# Designing a nanobody against sporulation protein YqfC

The surface this nanobody comes to cover on YqfC, a sporulation protein from Eubacteriales, is made of beta strands and adjoining loops. Every structure and outcome here is a prediction, with no binding measurement behind it.

Target sequence: MNKAETARSLGLPKDVVFGMPVINITGDMQVVVQNFKSIVSYETTEVRLTTKKGCVGIKGKCLEIEYLDDDQIQIKGIICLVEYENHNRQK

Starting nanobody: QVQLVESGGGLVQPGGRLRLSCAASGFTDGPIFMQWYRQSPGTERELVAAIMRTGNTPDYGDSVKGRFTISRDNAKTTVYLEMNSLKPEDTATYYCSALVKPPQYWGRGTQVTVSS

A model of the two together, with the target as the first chain:
């Protein structure tokens, strides 16, 4: 195997730059989070997600996932608080 | 009726290895997320690992990165957790979880004990 082929074939799956989380809030009725990693918890009063930059908490009433795919999650309900929790993983 | 059944737990010495399995049944299209959580008595439940249906970008808790590997077999609707370099701190009940839409589904747990 020559050096040029080795260098080109060193595509590093873990080096792909993750996009930063993008949070879109529509009034007090909907939150869309793009580029999230996983769901930590899902309750009618709180949805918690992980992202590259930490945990995102969404608090309110009657919260439900309206849409979910590999790229985004859409949460509807009565949105009271959207917060960035960057240190304390107590749950 | 959806069911999640964990297996593969047990007693292992520090530095040892275990492979956990979680078989899911009752899903039509397979869950978008499958996850492993763990909890020790007196502590809060913590996320260990999560994997999307596509499998491309697993997520891991900070305490297990580099030591644990999550994978899934979508044909069998089964998620696995390969645990290497086990430490006494990894002692916990490990729970499988799955999500398509509400509700989130949980297994009953499997015990992992790491001690000499």
């Amino acid at each position: 195997m020559n050096k040029a082929e080795t260098a080109r074939s060193l595509g590093l799956p873990k080096d792909v730059v993750f996009g930063m989380p993008v949070i879109n809030i529509t009034g007090d009725m909907q939150v869309v989070v793009q580029n999230f990693k996983s769901i930590v918890s899902y309750e009618t009063t709180e949805v918690r997600l992980t992202t590259k930059k930490g945990c995102v908490g969404i608090k309110g009433k009657c919260l439900e996932i309206e849409y979910l795919d590999d790229d985004q999650i859409q949460i509807k309900g009565i949105i009271c608080l959207v917060e960035y929790e960057n240190h304390n993983r107590q749950k | 009726q959806v069911q999640l059944v964990e297996s593969g737990g047990g007693l292992v010495q520090p530095g040892g290895r275990l492979r956990l399995s979680c078989a899911a049944s009752g899903f039509t299209d397979g869950p978008i997320f499958m996850q492993w959580y763990r909890q020790s008595p007196g502590t809060e439940r913590e996320l260990v690992a999560a994997i999307m249906r596509t499998g491309n970008t697993p997520d891991y808790g900070d305490s297990v990165k580099g030591r644990f590997t999550i994978s899934r077999d979508n044909a069998k609707t089964t998620v696995y957790l390969e645990m290497n370099s086990l430490k006494p701190e990894d002692t916990a009940t490990y729970y499988c979880s799955a999500l398509v839409k509400p509700p989130q589904y949980w297994g009953r747990g499997t015990q992992v004990t790491v001690s000499s």

On the target, the strands contribute Lys37 to Tyr42, Thr50 and Ile65 to Leu68, and the loops contribute Phe36, Asp69 and Asp70. Numbering runs sequentially along each chain and follows no antibody scheme. Each mutant is built from and compared with the current lead, initially the starting nanobody, which cannot be placed reliably on the target.

## I32K+K101L

What happens when CDR1 gains a lysine and CDR3 trades one for leucine?

The mutant ranks about the same, so the starting design stays. Neither has a dependable binding pose, leaving no contacts to interpret.

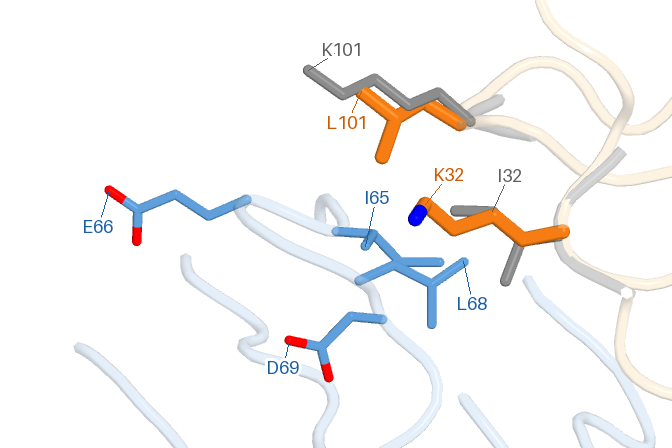
I32K+K101L near target Ile65, Glu66, Leu68 and Asp69, with old side chains gray, new ones orange and target residues blue. Each close-up shows one of several predicted models, with close polar atoms joined by dashes; some don't hold up in repeat predictions, and the text doesn't count them.

## T57S+P102K

How does the binder fare with serine in CDR2 and lysine replacing a CDR3 proline?

Its rank is essentially unchanged, and neither change is kept. Its position on the target remains uncertain.

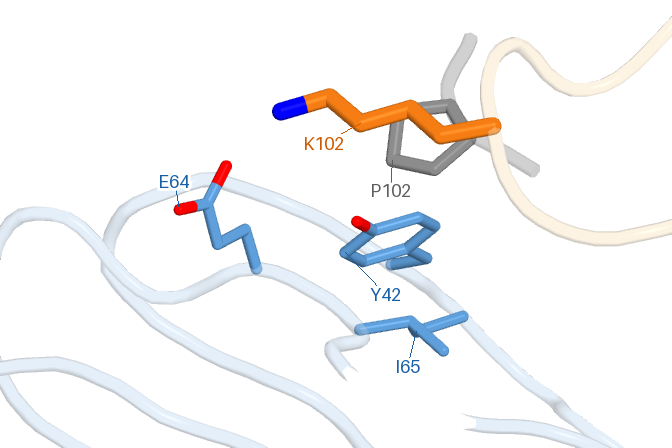
P102K with target Tyr42, Glu64 and Ile65.

## D59N+Q104M

What follows from removing a CDR2 charge and making a CDR3 side chain hydrophobic?

This mutant ranks better and becomes the current lead. A credible pose emerges, with Asn59 against target Lys37 and Met104 against target Ile39 and Ser41. Methionine plausibly suits the nonpolar isoleucine better than glutamine does, though either change could be responsible.

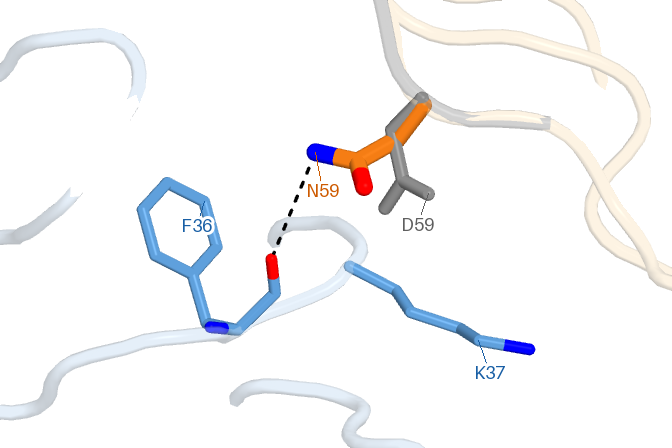
D59N beside target Phe36 and Lys37, with the old binder laid onto the new pose.

## F33W+K101L+P103G

What do a larger CDR1 ring and two CDR3 replacements do?

Together they are expected to enhance affinity, and all are kept. Trp33 retains phenylalanine's contacts with target Phe36, Ser38, Ile39 and Leu68 and adds Lys37, so its broader ring may cover this partly hydrophobic patch more fully. Leu101 grazes target Tyr42, as lysine did, and now Ile65 too. Gly103 gives up proline's faint contact with Tyr42. The backbone of binder Tyr60 also gains a hydrogen bond to target Lys37.

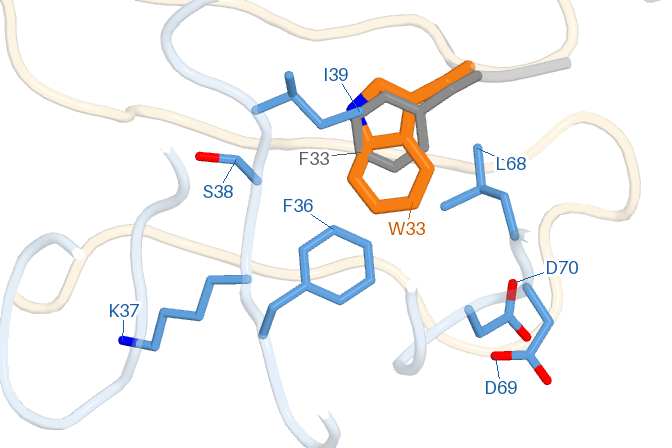
F33W among target Phe36 to Ile39 and Leu68 to Asp70.

## T57N+L99Y+M104L

How does asparagine in CDR2 combine with tyrosine and leucine in CDR3?

The combination ranks worse and is dropped. In the current lead, Thr57 makes a backbone hydrogen bond to target Asp70, Leu99 meets target Tyr42 and Ile65, and Met104 meets Ile39, Ser41 and Tyr42. The mutant has no reliable pose. Crowding by Tyr99 is one possible cause.

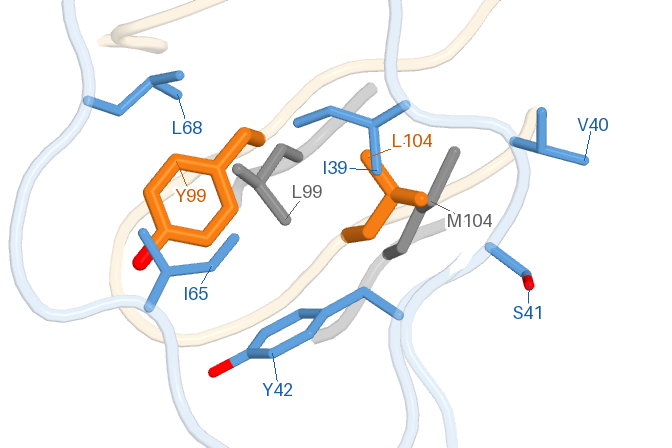
L99Y+M104L with target Ile39 to Tyr42, Ile65 and Leu68.

## M52Y+T57K

What happens when CDR2 presents tyrosine and lysine to the target's acidic loop?

Affinity is predicted to rise, making this the current lead. Met52 lay against target Leu68, Asp69 and Asp70; Tyr52 stays against both aspartates and hydrogen-bonds to the Leu68 backbone. Lys57 exchanges threonine's hold on target Asp70 for a salt bridge with Asp71. These polar gains may outweigh the loss of the bond from binder Tyr60 to target Lys37.

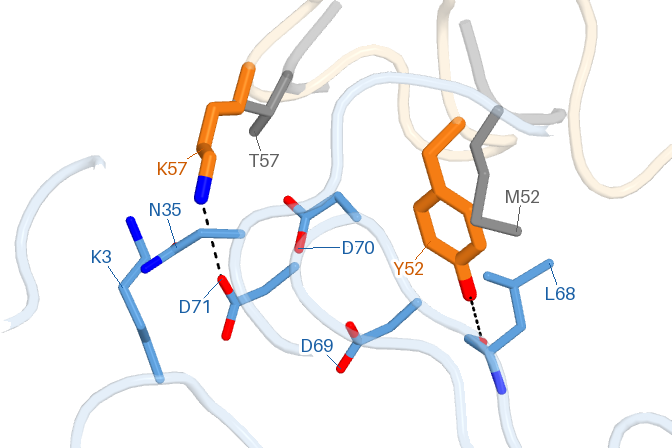
M52Y+T57K with target Lys3, Asn35 and Leu68 to Asp71.

## Y52F+M104L

What comes of removing that CDR2 hydroxyl and placing leucine in CDR3?

The pair ranks better and is carried forward. Phe52 replaces the hydrogen bond to target Leu68 with close packing, still touching Asp69 and Asp70. Leu104 keeps target Ile39 and Ser41 but leaves Tyr42, against which binder Leu101 now settles, releasing Ile65. Binder Asn59 gains a hydrogen bond to the target Phe36 backbone, and binder Tyr60 regains its bond to Lys37. The benefit may lie in this overall reseating.

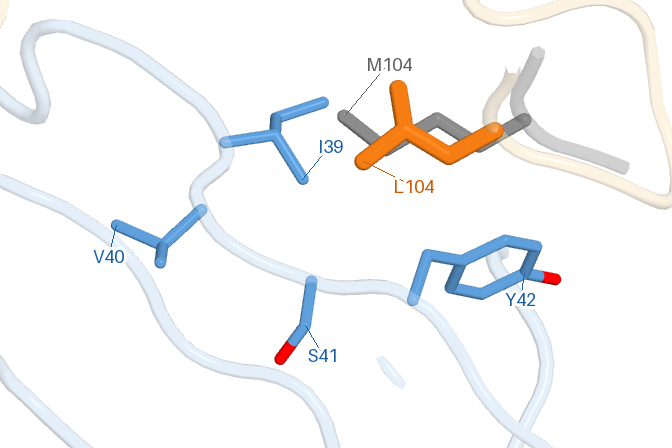
M104L beside target Ile39 to Tyr42.

## T54R+N56K+N59T

How does CDR2 fare with two more positive charges and a threonine?

It ranks worse, so the current lead stands. Thr54 and Asn56 only brushed target Asp70. Arg54 finds no lasting partner, and Lys56 bonds to Asp70 through its backbone, so neither charge forms a salt bridge. Thr59 still touches target Lys37 but lacks asparagine's hydrogen bonds to the Phe36 and Lys37 backbone, and binder Tyr60 loses its bond too. Those losses are a likely cost.

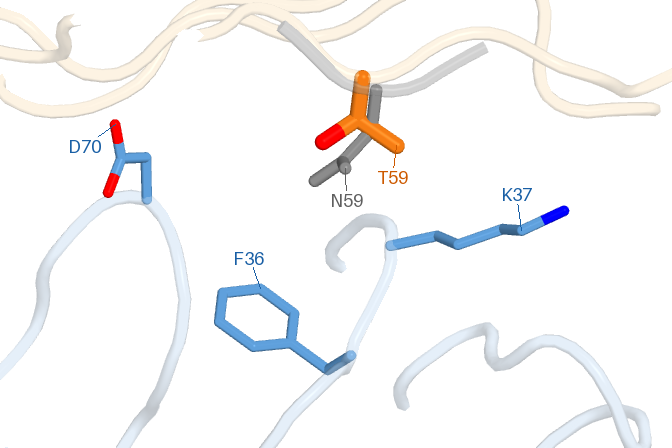
N59T with target Phe36, Lys37 and Asp70.

## P102A+L104I

What is the effect of alanine and a beta-branched isoleucine in CDR3?

These changes are expected to reduce affinity and are set aside. Ala102, like proline, only skims target Tyr42. Ile104 keeps target Ile39 but trades Ser41 for Tyr42. Binder Trp33 shifts from target Ser38 toward Asp69 and Asp70, while binder Phe52 loses Leu68 and Asn59 loses its Phe36 bond. Branching near the backbone may alter how the binder sits.

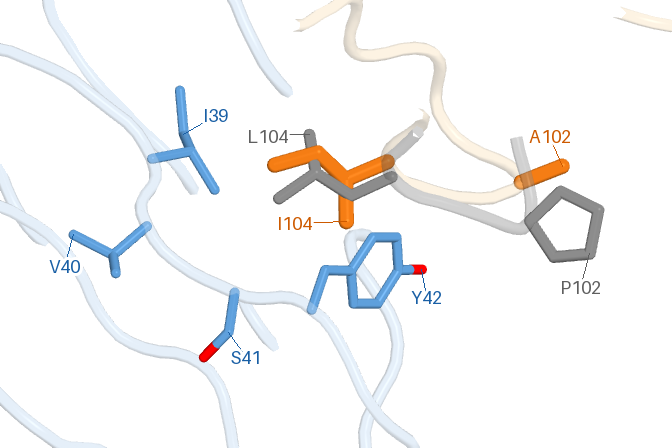
P102A+L104I beside target Ile39 to Tyr42.

## N56D+L101F+L104Y

What do an acid in CDR2 and two aromatic rings in CDR3 bring?

The mutant ranks far worse and is discarded. Asp56 stays marginally in touch with target Asp70, where like charges could repel. Phe101 contacts target Ile65 instead of Tyr42. Tyr104 spreads across target Ile39 to Tyr42 and hydrogen-bonds to the strand's backbone, yet binder Phe52 loses Leu68 and Asn59 loses its Phe36 bond. Richer local contact need not improve the whole interface.

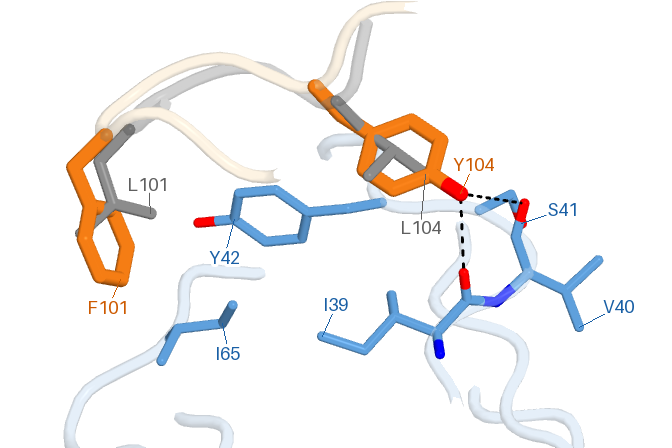
L101F+L104Y with target Ile39 to Tyr42 and Ile65.

## F52Y+L104I

What happens when tyrosine returns to CDR2 alongside isoleucine in CDR3?

Predicted affinity falls sharply, and the current lead remains. Tyr52 keeps target Asp69 and Asp70 but loses Leu68, while Ile104 touches the same residues as leucine. Binder Trp33 and Tyr37 both lose target Ser38, though Trp33 gains Asp70 and binder Gln35 gains Ile39. These modest shifts hardly explain so large a drop, but both Ile104 mutants have now fallen behind.

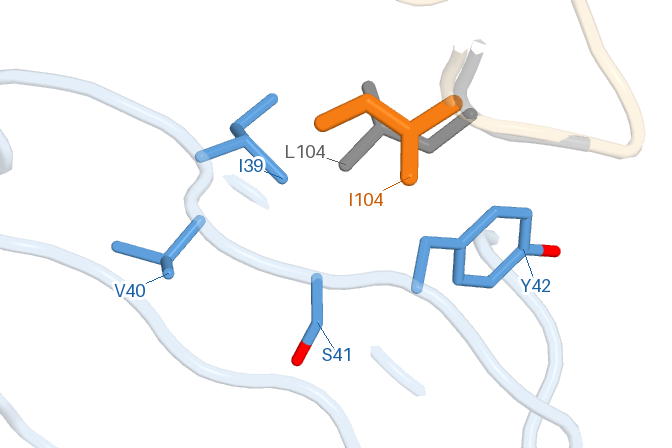
L104I beside target Ile39 to Tyr42.

## W33F+F52S+L99T

How does the interface respond to a smaller side chain in each CDR?

This version ranks far worse and is not kept. Phe33 reaches the same target residues as tryptophan, with a smaller ring. Ser52 hydrogen-bonds to target Asp70 but abandons Leu68 and Asp69. Thr99 keeps target Tyr42 and swaps Ile65 for Ile39, which binder Leu104 loses. The new polar bonding probably cannot repay the lost hydrophobic surface.

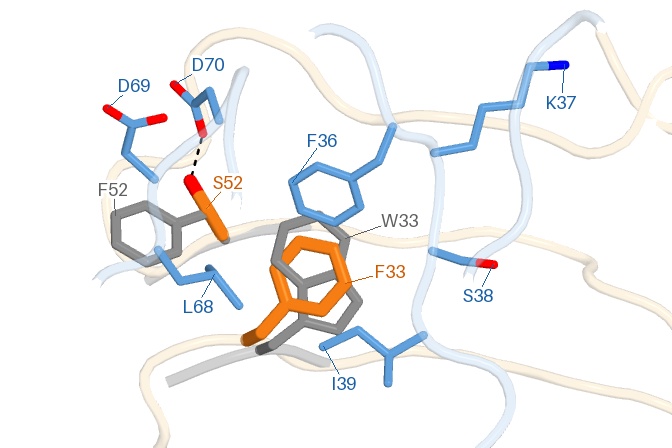
W33F+F52S with target Phe36 to Ile39 and Leu68 to Asp70.

## A50F+F52Y

What results from phenylalanine and tyrosine close together in CDR2?

A large reduction in affinity is expected, so neither is adopted. Ala50 sat against target Ser38 and Phe52 against Leu68 to Asp70, but the mutant cannot be placed with confidence. Since an earlier lead accommodated Tyr52, the likelier problem is a bulky ring in alanine's small space.

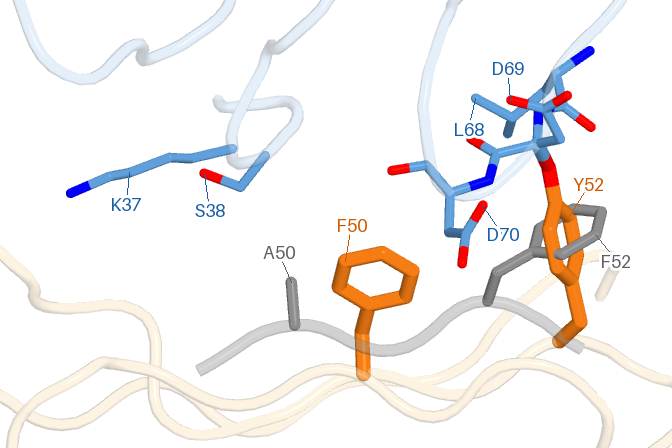
A50F+F52Y with target Lys37, Ser38 and Leu68 to Asp70.

## V100T+L104M

How does CDR3 do with a polar threonine and its methionine restored?

It ranks worse, leaving the current lead in place. Thr100 brushes target Tyr42, where valine had no consistent contact. Met104 adds target Val40 and Tyr42 to leucine's partners, but binder Trp33 and Tyr37 lose Ser38, and Phe52 loses Leu68. With gains elsewhere too, the contacts give no clear explanation.

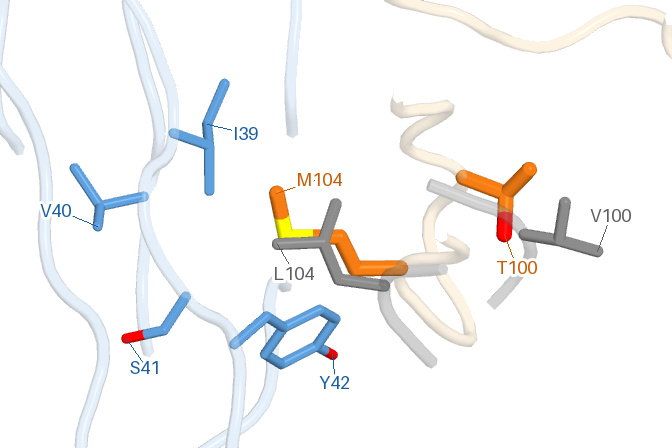
V100T+L104M beside target Ile39 to Tyr42.

## N59Q+L104P

What follows from a longer CDR2 amide and another CDR3 proline?

The mutant ranks far worse and is rejected. No trustworthy pose remains. Glutamine may overshoot the target Phe36 and Lys37 backbone that Asn59 bonded to, and proline may distort the loop that held Leu104 against target Ile39 and Ser41.

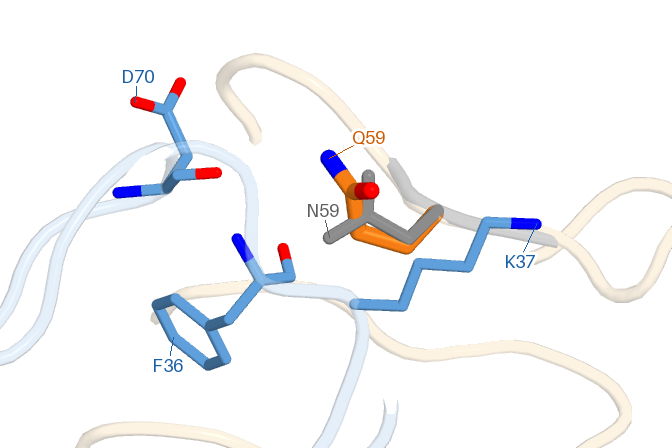
N59Q near target Phe36, Lys37 and Asp70, with the mutant laid onto the earlier design's pose.

## F52R+L104D

What happens when charged residues replace hydrophobic ones in CDR2 and CDR3?

They are expected to reduce affinity greatly, and both are dropped. The binder's placement becomes uncertain. Arginine might seem suited to the target's aspartates, but it removes the ring that also covered Leu68, while Asp104 would put a charge beside target Ile39.

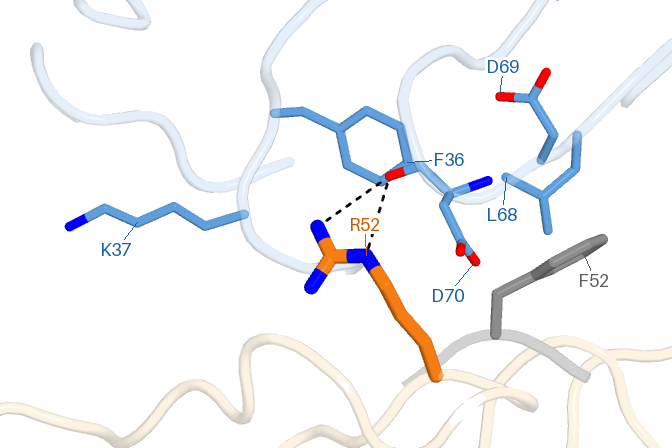
F52R with target Phe36, Lys37 and Leu68 to Asp70.

## F52Y+L99V+P102R

How does tyrosine in CDR2 combine with valine and arginine in CDR3?

This mutant ranks better and becomes the current lead. Tyr52 lies against target Asp69 and Asp70 without phenylalanine's Leu68 contact. Val99 meets target Ile39 instead of Tyr42 and Ile65, and Arg102, like proline, only grazes Tyr42. Binder Trp33 gains Asp70 and a hydrogen bond to the Asp69 backbone, and binder Gln35 gains Ile39, while contacts with Ser38 and Asn59's Phe36 bond are lost. Similar shifts accompanied worse mutants, so they do not explain the gain alone. The compact, nonpolar valine may help by fitting against Ile39.

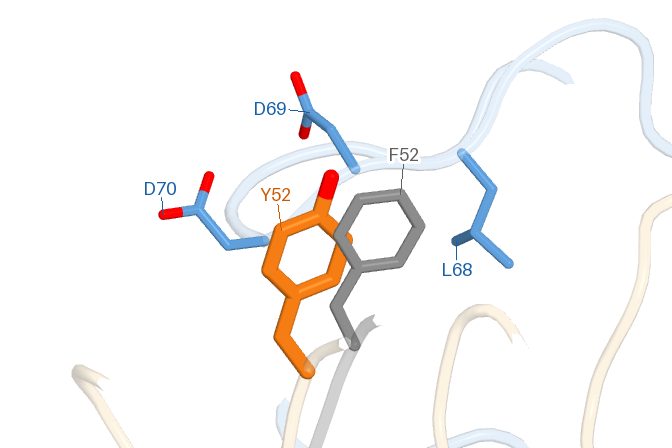
F52Y beside target Leu68, Asp69 and Asp70.

## What the predictions favor on YqfC

That last mutant is the best overall. It ranks far better than the start, has a confidently predicted interface, and carries F33W+M52Y+T57K+D59N+L99V+K101L+P102R+P103G+Q104L.

Final nanobody: QVQLVESGGGLVQPGGRLRLSCAASGFTDGPIWMQWYRQSPGTERELVAAIYRTGNKPNYGDSVKGRFTISRDNAKTTVYLEMNSLKPEDTATYYCSAVVLRGLYWGRGTQVTVSS

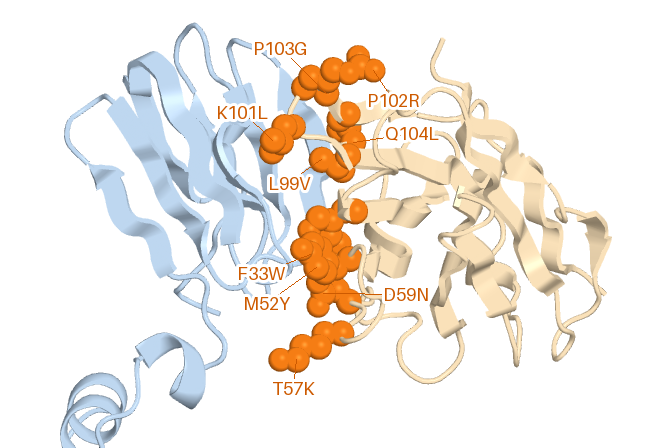
The final complex, with the target pale blue, the binder pale orange and side chains that differ from the start as orange spheres.

Because changes always came in groups, preferences at single positions are inferences. The predictions favor nonpolar cover for the target's strands: Trp33 over Phe36, Ile39 and Leu68, Ile32 against Leu68, Val99 against Ile39, Leu101 against Ile65 and Tyr67, and Leu104 against Ser41 and Tyr42. The acidic loop suits an aromatic ring at binder position 52, with phenylalanine or tyrosine depending on the accompanying changes. Lys57 is compatible, though its salt bridge is not among the final contacts.

Polar partners complete the interface. Target Lys37 takes a hydrogen bond to its backbone from Asn59, another from the Tyr60 backbone, and a salt bridge from framework Asp62. Binder Gln35 and Tyr37 bond to the target Ile39 backbone, and Tyr37 also to Ser38.

The predictions argue against bulky rings at binder positions 50 and 99, serine or arginine at 52, and threonine or glutamine at 59. At 104, they favor leucine over methionine, and every mutant with isoleucine, tyrosine, proline or aspartate there ranks worse.